Mutational analysis of a minibinder against profilin

The target is profilin from Eumalacostraca.

Target sequence: MPTREELVKLSSSFADQGNLAMSGVHIGGEKFFYLSGTDKVIRCKKGKSGMHSMKTLQTILVAVFEEPIQHPQVANVVESLGDYLISMSY

Starting minibinder sequence: QRRRRFRLLHFIELRIRRLENGEYLIAIFIDRDDDGDIRLVVEVHRYPYRDRDDEPEFIYRREAVFRRSFRDDDLPIRPLFEAVREGLRLLQ

Predicted structure:
């Protein structure tokens, strides 16, 4: 379960992802290593686990997954849900 | 293999306009057990704005189990969207 501090820090990182390559992203006390991102999406990995996050208008979607689930599968789900929330003004 | 709910974890944080009641988190978990069944869990948690920093209050839980063994592209998307909609209704 992510803490409020972790989510606030993640939320602020979308506008400036330059430090994430060194700091990583902490979710549930676990450090995930930064892979890539856009202004709305952050992608990370930790061994056999991964993290995919998307920022909407009022929410932050954070998905943590592990094998056998693959990152592209999670990205499709998270981003489809994020687009839906944006369409509903969330 | 016995798995705890954090082996595959999906969650959504939703902040509501009425901050006097705190912030809400919609947490979504997708697990796959040893039998190949997929479990979807949706929980709604409230973070009391003034009382708790890291201890959300649990207020809602829905669980669905799908008795199908699927490959990577068979995640239960429709039940996921319906569960999120229900969770959003609880925040209003």
């Amino acid at each position: 379960m992510p803490t409020r501090e972790e989510l606030v820090k993640l939320s602020s990182s979308f506008a400036d992802q330059g430090n994430l390559a060194m700091s990583g992203v902490h979710i549930g006390g676990e450090k995930f290593f930064y892979l890539s991102g856009t202004d709305k999406v952050i992608r990370c990995k930790k061994g056999k686990s991964g993290m995919h996050s998307m920022k909407t208008l009022q929410t932050i979607l954070v998905a943590v997954f592990e094998e056998p689930i693959q990152h592209p599968q999670v990205a499709n789900v998270v981003e489809s849900l994020g687009d839906y929330l944006i369409s509903m003004s969330y | 293999q016995r798995r705890r709910r954090f082996r595959l974890l999906h969650f959504i944080e939703l902040r509501i306009r009425r901050l006097e009641n705190g912030e809400y988190l919609i947490a979504i978990f997708i697990d796959r057990d040893d039998d190949g069944d997929i479990r979807l869990v949706v929980e709604v948690h409230r973070y009391p704005y003034r009382d708790r920093d890291d201890e959300p209050e649990f207020i809602y839980r829905r669980e669905a189990v799908f008795r199908r063994s699927f490959r990577d592209d068979d995640l239960p998307i429709r039940p996921l969207f319906e569960a999120v909609r229900e969770g959003l209704r609880l925040l209003q």

All structures and binding outcomes here are computed predictions, with no experimental measurement behind them.

1. Glu55Asp appears, in the prediction, to impair binding to the target. Binder Glu55 lies in a loop with no steady target contact, and the shorter aspartate yields no reliably placed complex. The contacts do not explain the loss.

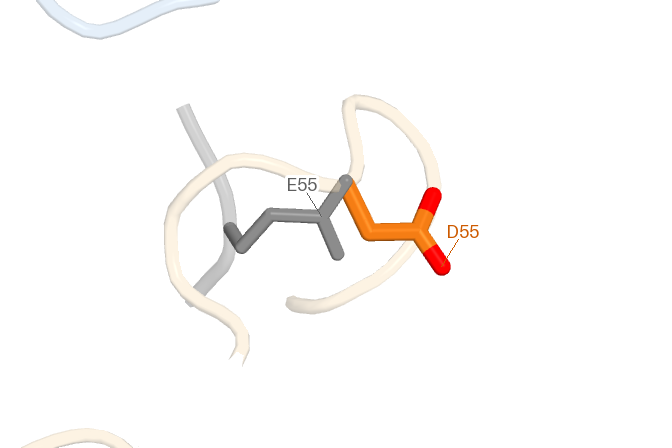
Glu55Asp, with no target residue near enough to draw; close-ups show the old side chain in gray, the new in orange and target residues in blue. Each close-up shows one of several predicted models, with close polar atoms joined by dashes; only those that persist from model to model count as bonds in the text.

2. For the binder carrying Leu80Phe, the predicted association is disfavored relative to the running best, still the starting design. Leu80, in the binder's first helix, only grazes target Val77, and with phenylalanine the binding mode becomes uncertain. A rigid ring may fit poorly at this margin.

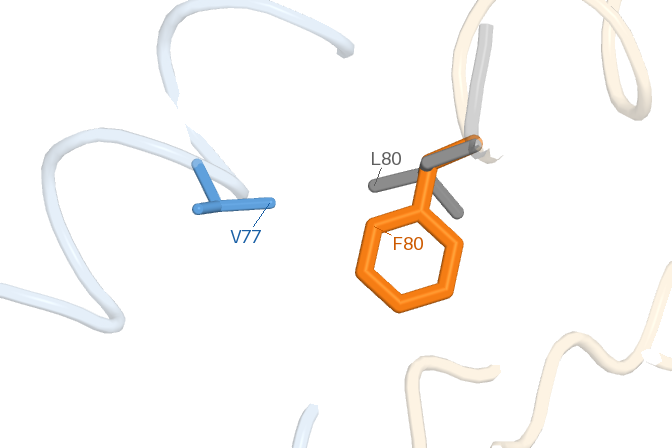
Leu80Phe beside target Val77.

3. When Leu9Phe is introduced into the running best, predicted binding declines. Leu9, on the binder's first strand, lightly brushes target Ala63, Val64 and Phe65. The variant has no dependable pose, so any clash from the larger side chain remains conjecture.

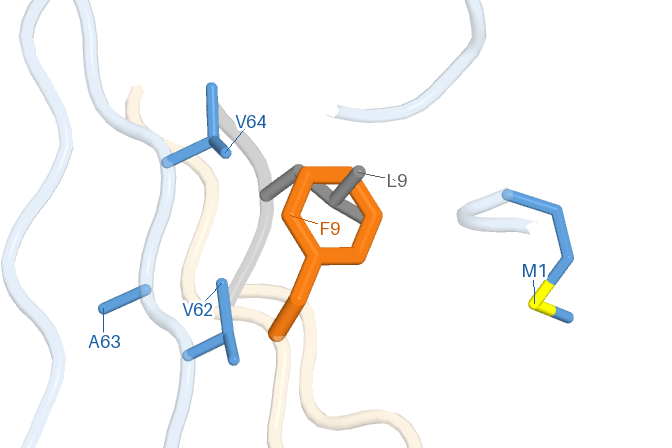
Leu9Phe, overlaid on the earlier pose, with target Met1, Val62, Ala63 and Val64.

4. Against the running best, the Leu88Phe variant loses on predicted affinity. Leu88, late in the binder's helix, rests against target Tyr90. Phenylalanine could in principle stack with that tyrosine, but no well-defined complex emerges, suggesting that the smaller, more flexible leucine fits better.

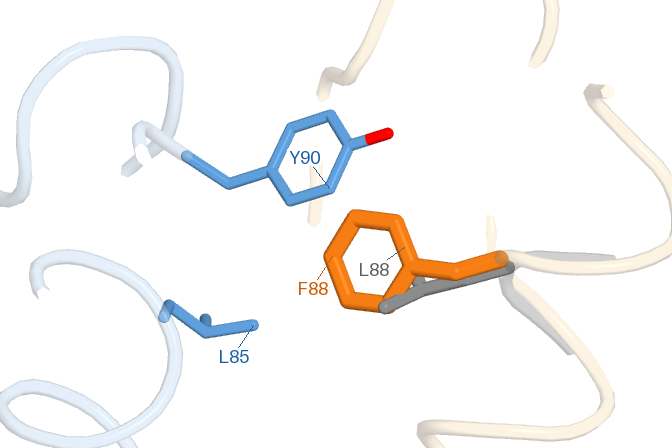
Leu88Phe with target Leu85 and Tyr90.

5. Phe81Trp is predicted to leave the design a poorer binder than the running best. The binder's helical Phe81 lies against Ser80, Leu81 and Tyr84 of a target helix. With tryptophan the binder cannot be placed with confidence, perhaps because the indole is too large for this surface.

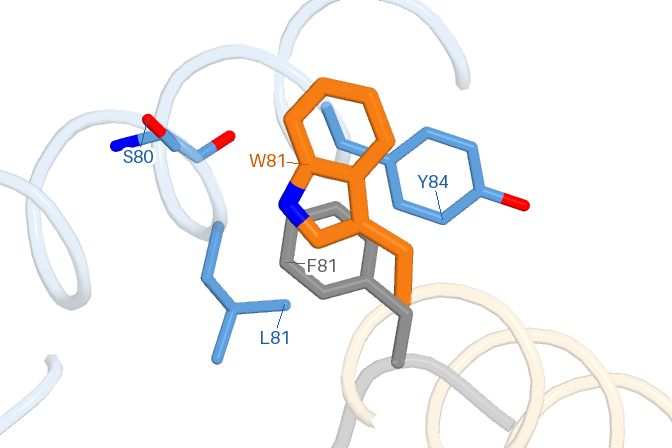
Phe81Trp with target Ser80, Leu81 and Tyr84.

6. Phe81Leu also appears to impair predicted binding. Leucine keeps the hydrophobic character but gives up the flat ring lying on target Ser80, Leu81 and Tyr84, and the pose is again unresolved. Since larger and smaller replacements both fare worse, the site probably favors the particular shape of phenylalanine.

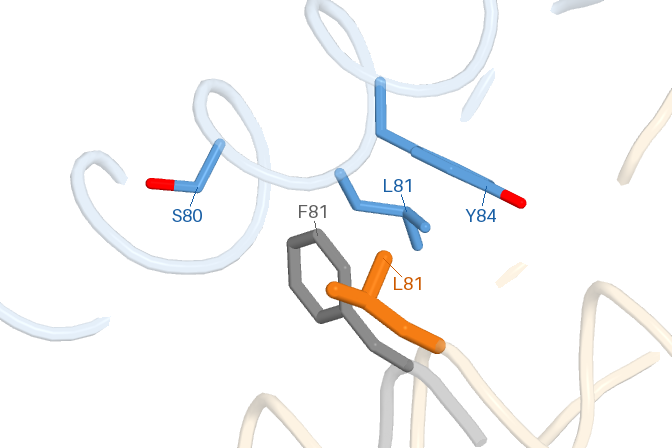
Phe81Leu with target Ser80, Leu81 and Tyr84.

7. For the binder carrying His10Val, the predicted association is strongly favored over the running best. His10, on the first strand, makes only glancing contact with target Val62, Ala63 and Val64, whereas Val10 packs against target Thr59 and Leu61 in a shifted pose. Binder Arg5 gains a backbone hydrogen bond with target Glu66, and binder Phe6 meets target Ala63 and Val74, while binder Leu8 leaves target Ile69. Valine is nonpolar and favors extended backbones, which plausibly helps it settle along the target's strand. This design becomes the running best.

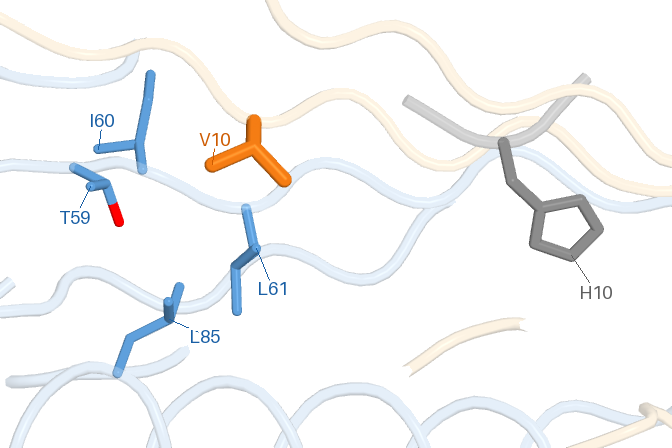
His10Val in the new pose, with target Thr59, Ile60, Leu61 and Leu85.

8. When Leu8Phe is introduced into this running best, predicted binding declines sharply. Leu8, also on the binder's first strand, now sits against target Leu61 and Ala63, and its replacement leaves no credible pose. The space between the partners may be too tight for an aromatic ring.

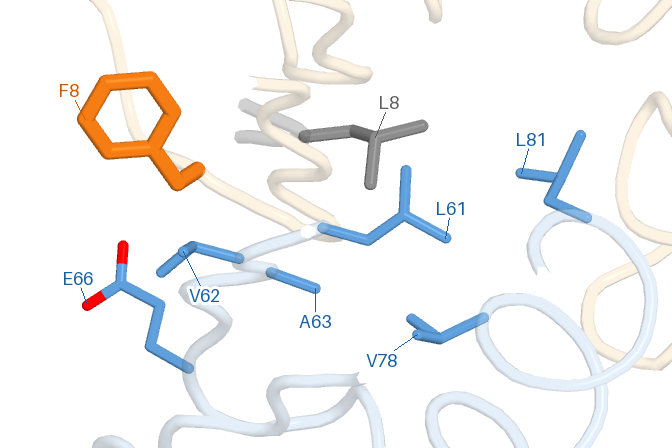
Leu8Phe, overlaid on the earlier pose, near target Leu61, Ala63, Val78 and Leu81.

9. Against the running best, the Glu43Asp variant loses on modelled affinity. Glu43, on the binder's third strand, just reaches target Met1, while aspartate holds no lasting contact. The pose shifts, and binder Arg7, Phe11 and Leu25 lose their packing on target Val64, Ile60 and Pro2, respectively. These distant losses may matter more than the faint contact at the mutated site.

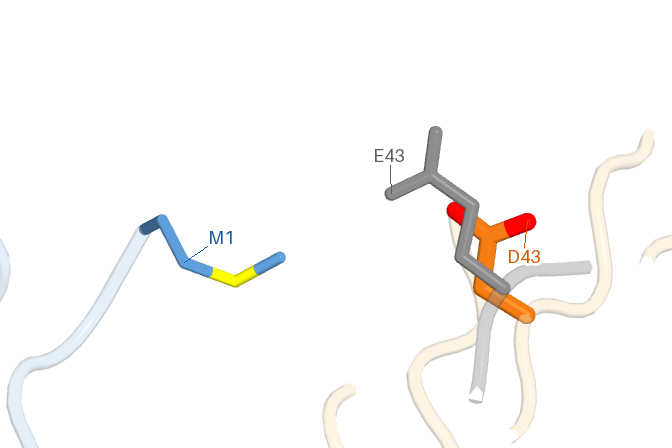
Glu43Asp beside target Met1.

10. Asp74Gln is predicted to leave the design a much poorer binder than the running best. Asp74, in a binder loop, hydrogen-bonds to target Gln73, but the longer, neutral glutamine finds no stable partner. The backbone bond from binder Arg5 to target Glu66 also disappears, as does the packing of binder Arg7 on target Val64 and binder Leu25 on target Pro2. The short carboxylate may help anchor this pose.

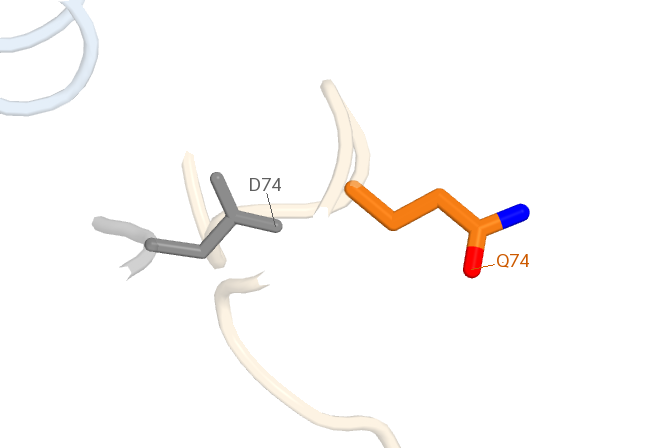
Asp74Gln in the new pose, with no target residue near enough to draw.

11. Glu13Phe appears to improve predicted binding greatly. Glu13, on the binder's first strand, offers a backbone hydrogen bond to target Gln58. Phe13 instead pairs with the backbone of target Ile60 and packs against target Leu7, Val8 and Ile60. Covering this hydrophobic patch with a ring, which a charged carboxylate does poorly, is the likely source of the gain. As the pose shifts, binder Arg4 reaches target Pro68, binder Phe6 exchanges target Ala63 and Val74 for Pro68 and Ile69, and the bond from binder Arg5 to target Glu66 is lost. The running best now carries both His10Val and Glu13Phe.

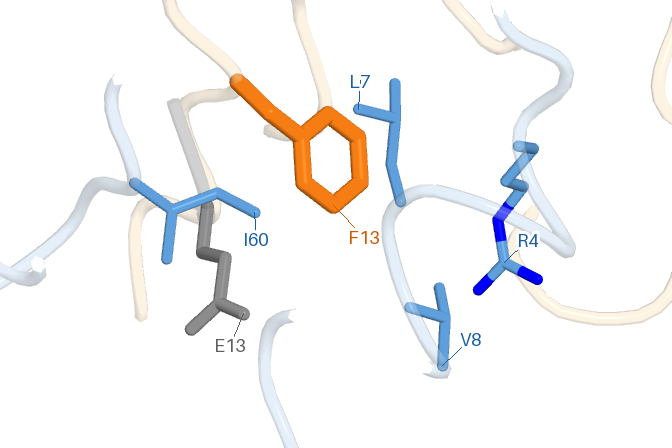
Glu13Phe in the new pose, with target Arg4, Leu7, Val8 and Ile60.

12. For the binder carrying Tyr47Phe, the predicted association is about on par with the running best. Either ring at this position on the binder's third strand lies against target Arg4, so the hydroxyl seems dispensable. The mutation is not carried forward.

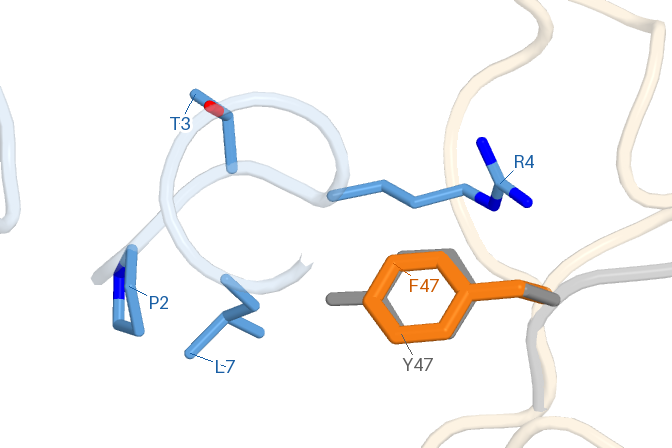
Tyr47Phe with target Pro2, Thr3, Arg4 and Leu7.

13. When Leu14Ile is introduced into the running best, computed binding declines steeply. Leu14, on the binder's first strand, contacts target Thr59 and Tyr90, whereas Ile14 meets target Leu61. The strand slides, so that binder Leu9 and Phe11 form backbone bonds with target Glu66 and Val64, and binder Val10 meets target Ile69. Binder Arg4 and Phe6 lose their hold on the target's Pro68–Ile69 loop. Isoleucine branches closer to the backbone, which may suit the original alignment poorly despite its identical mass.

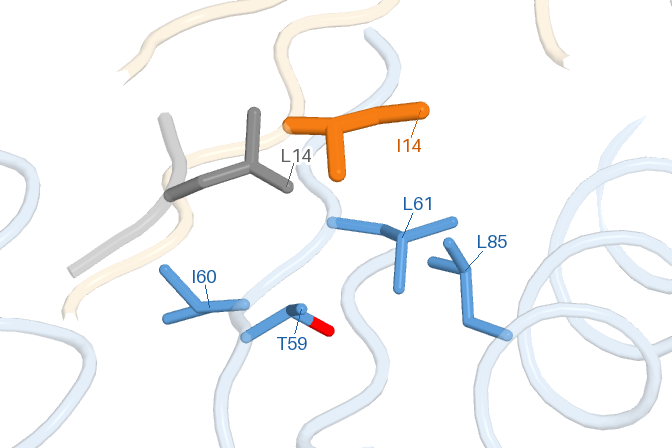
Leu14Ile in the new pose, with target Thr59, Ile60, Leu61 and Leu85.

14. Against the running best, the Leu9Pro variant loses heavily on predicted affinity. Like leucine, proline at this binder position packs against target Val64 and forms a backbone hydrogen bond with it. Elsewhere, binder Arg7, Phe11 and Leu88 lose packing on target Glu66, Val62 and Leu85, respectively, although binder Tyr47 gains contact with target Pro2 and Leu7, and binder Leu75 with target Val77. The local contacts do not explain the loss, but proline lacks an amide hydrogen and restricts the backbone, so it may strain the strand.

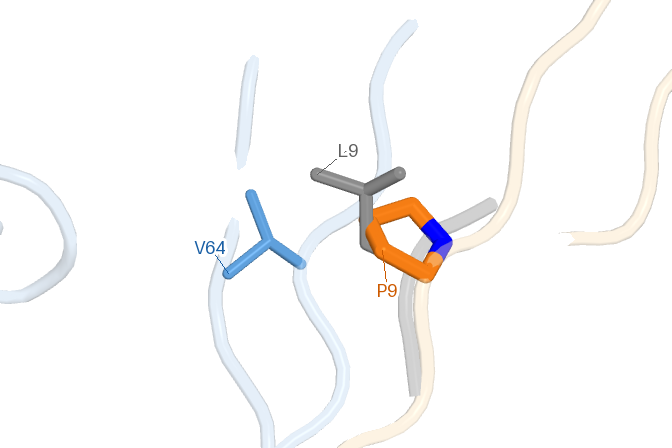
Leu9Pro beside target Val64.

15. Phe11Glu is predicted to leave the design a far poorer binder than the running best. Phe11, on the binder's first strand, covers target Pro2 and Val62 and pairs with the backbone of Val62. Glu11 keeps only a backbone bond, now to target Val64. In the displaced pose, binder Ile12 meets target Ala63 and binder Phe13 meets target Met1 and Pro2, while binder Arg4 and Phe6 leave the target's Pro68–Ile69 loop. A charge on this nonpolar surface is probably costly, and the ring may help fix the strand's alignment.

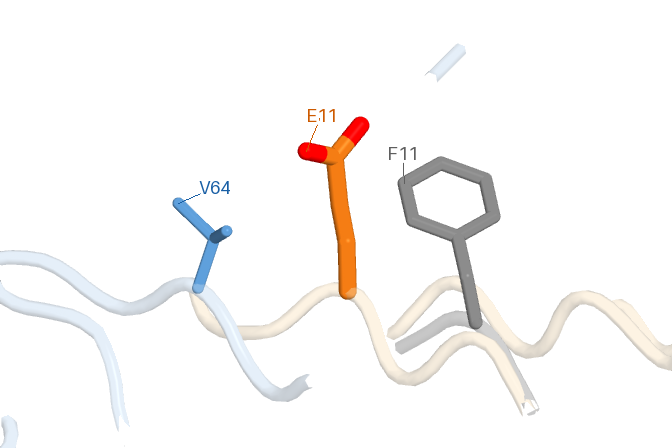
Phe11Glu in the new pose, beside target Val64.

16. Leu9Lys appears to have little effect on predicted binding. Lysine gives up the packing on target Val64 but preserves the backbone hydrogen bond, and binder Tyr47 gains a bond to the backbone of target Pro2 and packing on target Leu7. Beside the proline result, this suggests that backbone geometry matters more here than hydrophobicity, although phenylalanine fared worse in the starting design. The running best is unchanged.

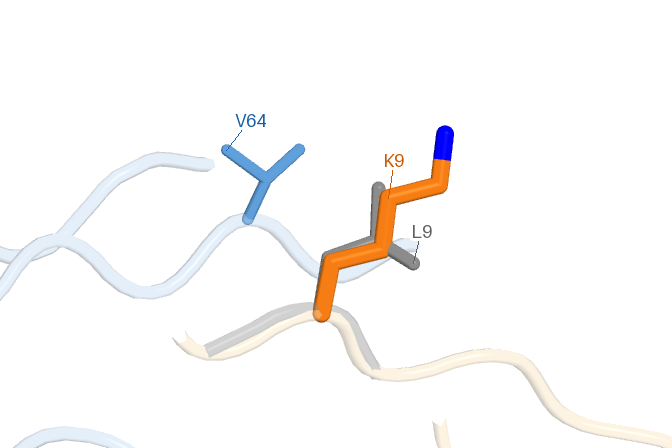
Leu9Lys beside target Val64.

The best design overall is design 11, which combines His10Val with Glu13Phe. It has a confidently modelled interface and is predicted to bind far better than the starting minibinder.

Final sequence: QRRRRFRLLVFIFLRIRRLENGEYLIAIFIDRDDDGDIRLVVEVHRYPYRDRDDEPEFIYRREAVFRRSFRDDDLPIRPLFEAVREGLRLLQ

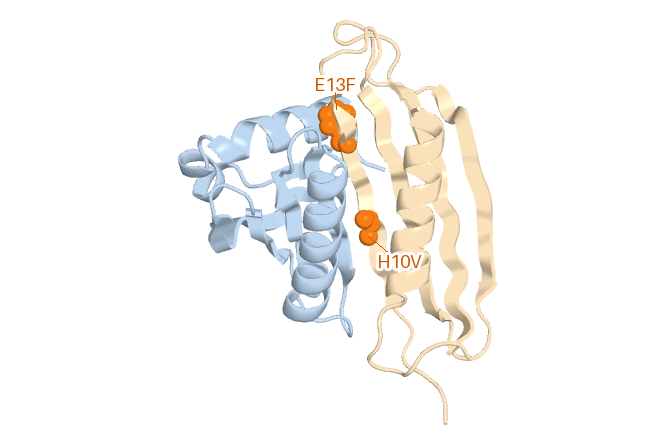
The final complex, with the target in pale blue, the binder in pale orange and the side chains that differ from the start as orange spheres.

For this target, the predictions favor a binder strand that pairs with the backbone of target Gln58, Ile60, Val62 and Val64 and covers the adjacent nonpolar surfaces. On the binder, they favor valine at position 10, phenylalanine at 11 against target Pro2 and Val62, phenylalanine at 13 against target Leu7, Val8 and Ile60, and leucine at 14 against target Thr59 and Tyr90. The binder's helix supplies another hydrophobic face, with Phe81 on target Ser80, Leu81 and Tyr84, and Leu88 on target Leu85 and Tyr90. Binder position 47 accepts tyrosine or phenylalanine against target Arg4, and position 9 tolerates lysine.

The predictions disfavor glutamate at binder positions 11 and 13, proline at 9, isoleucine at 14, and tryptophan or leucine at 81. Added bulk is no general remedy, since phenylalanine fares worse at 8, 9, 80 and 88 in the backgrounds tested. They also favor retaining binder Glu43, Glu55 and Asp74, where even modest substitutions weaken computed binding.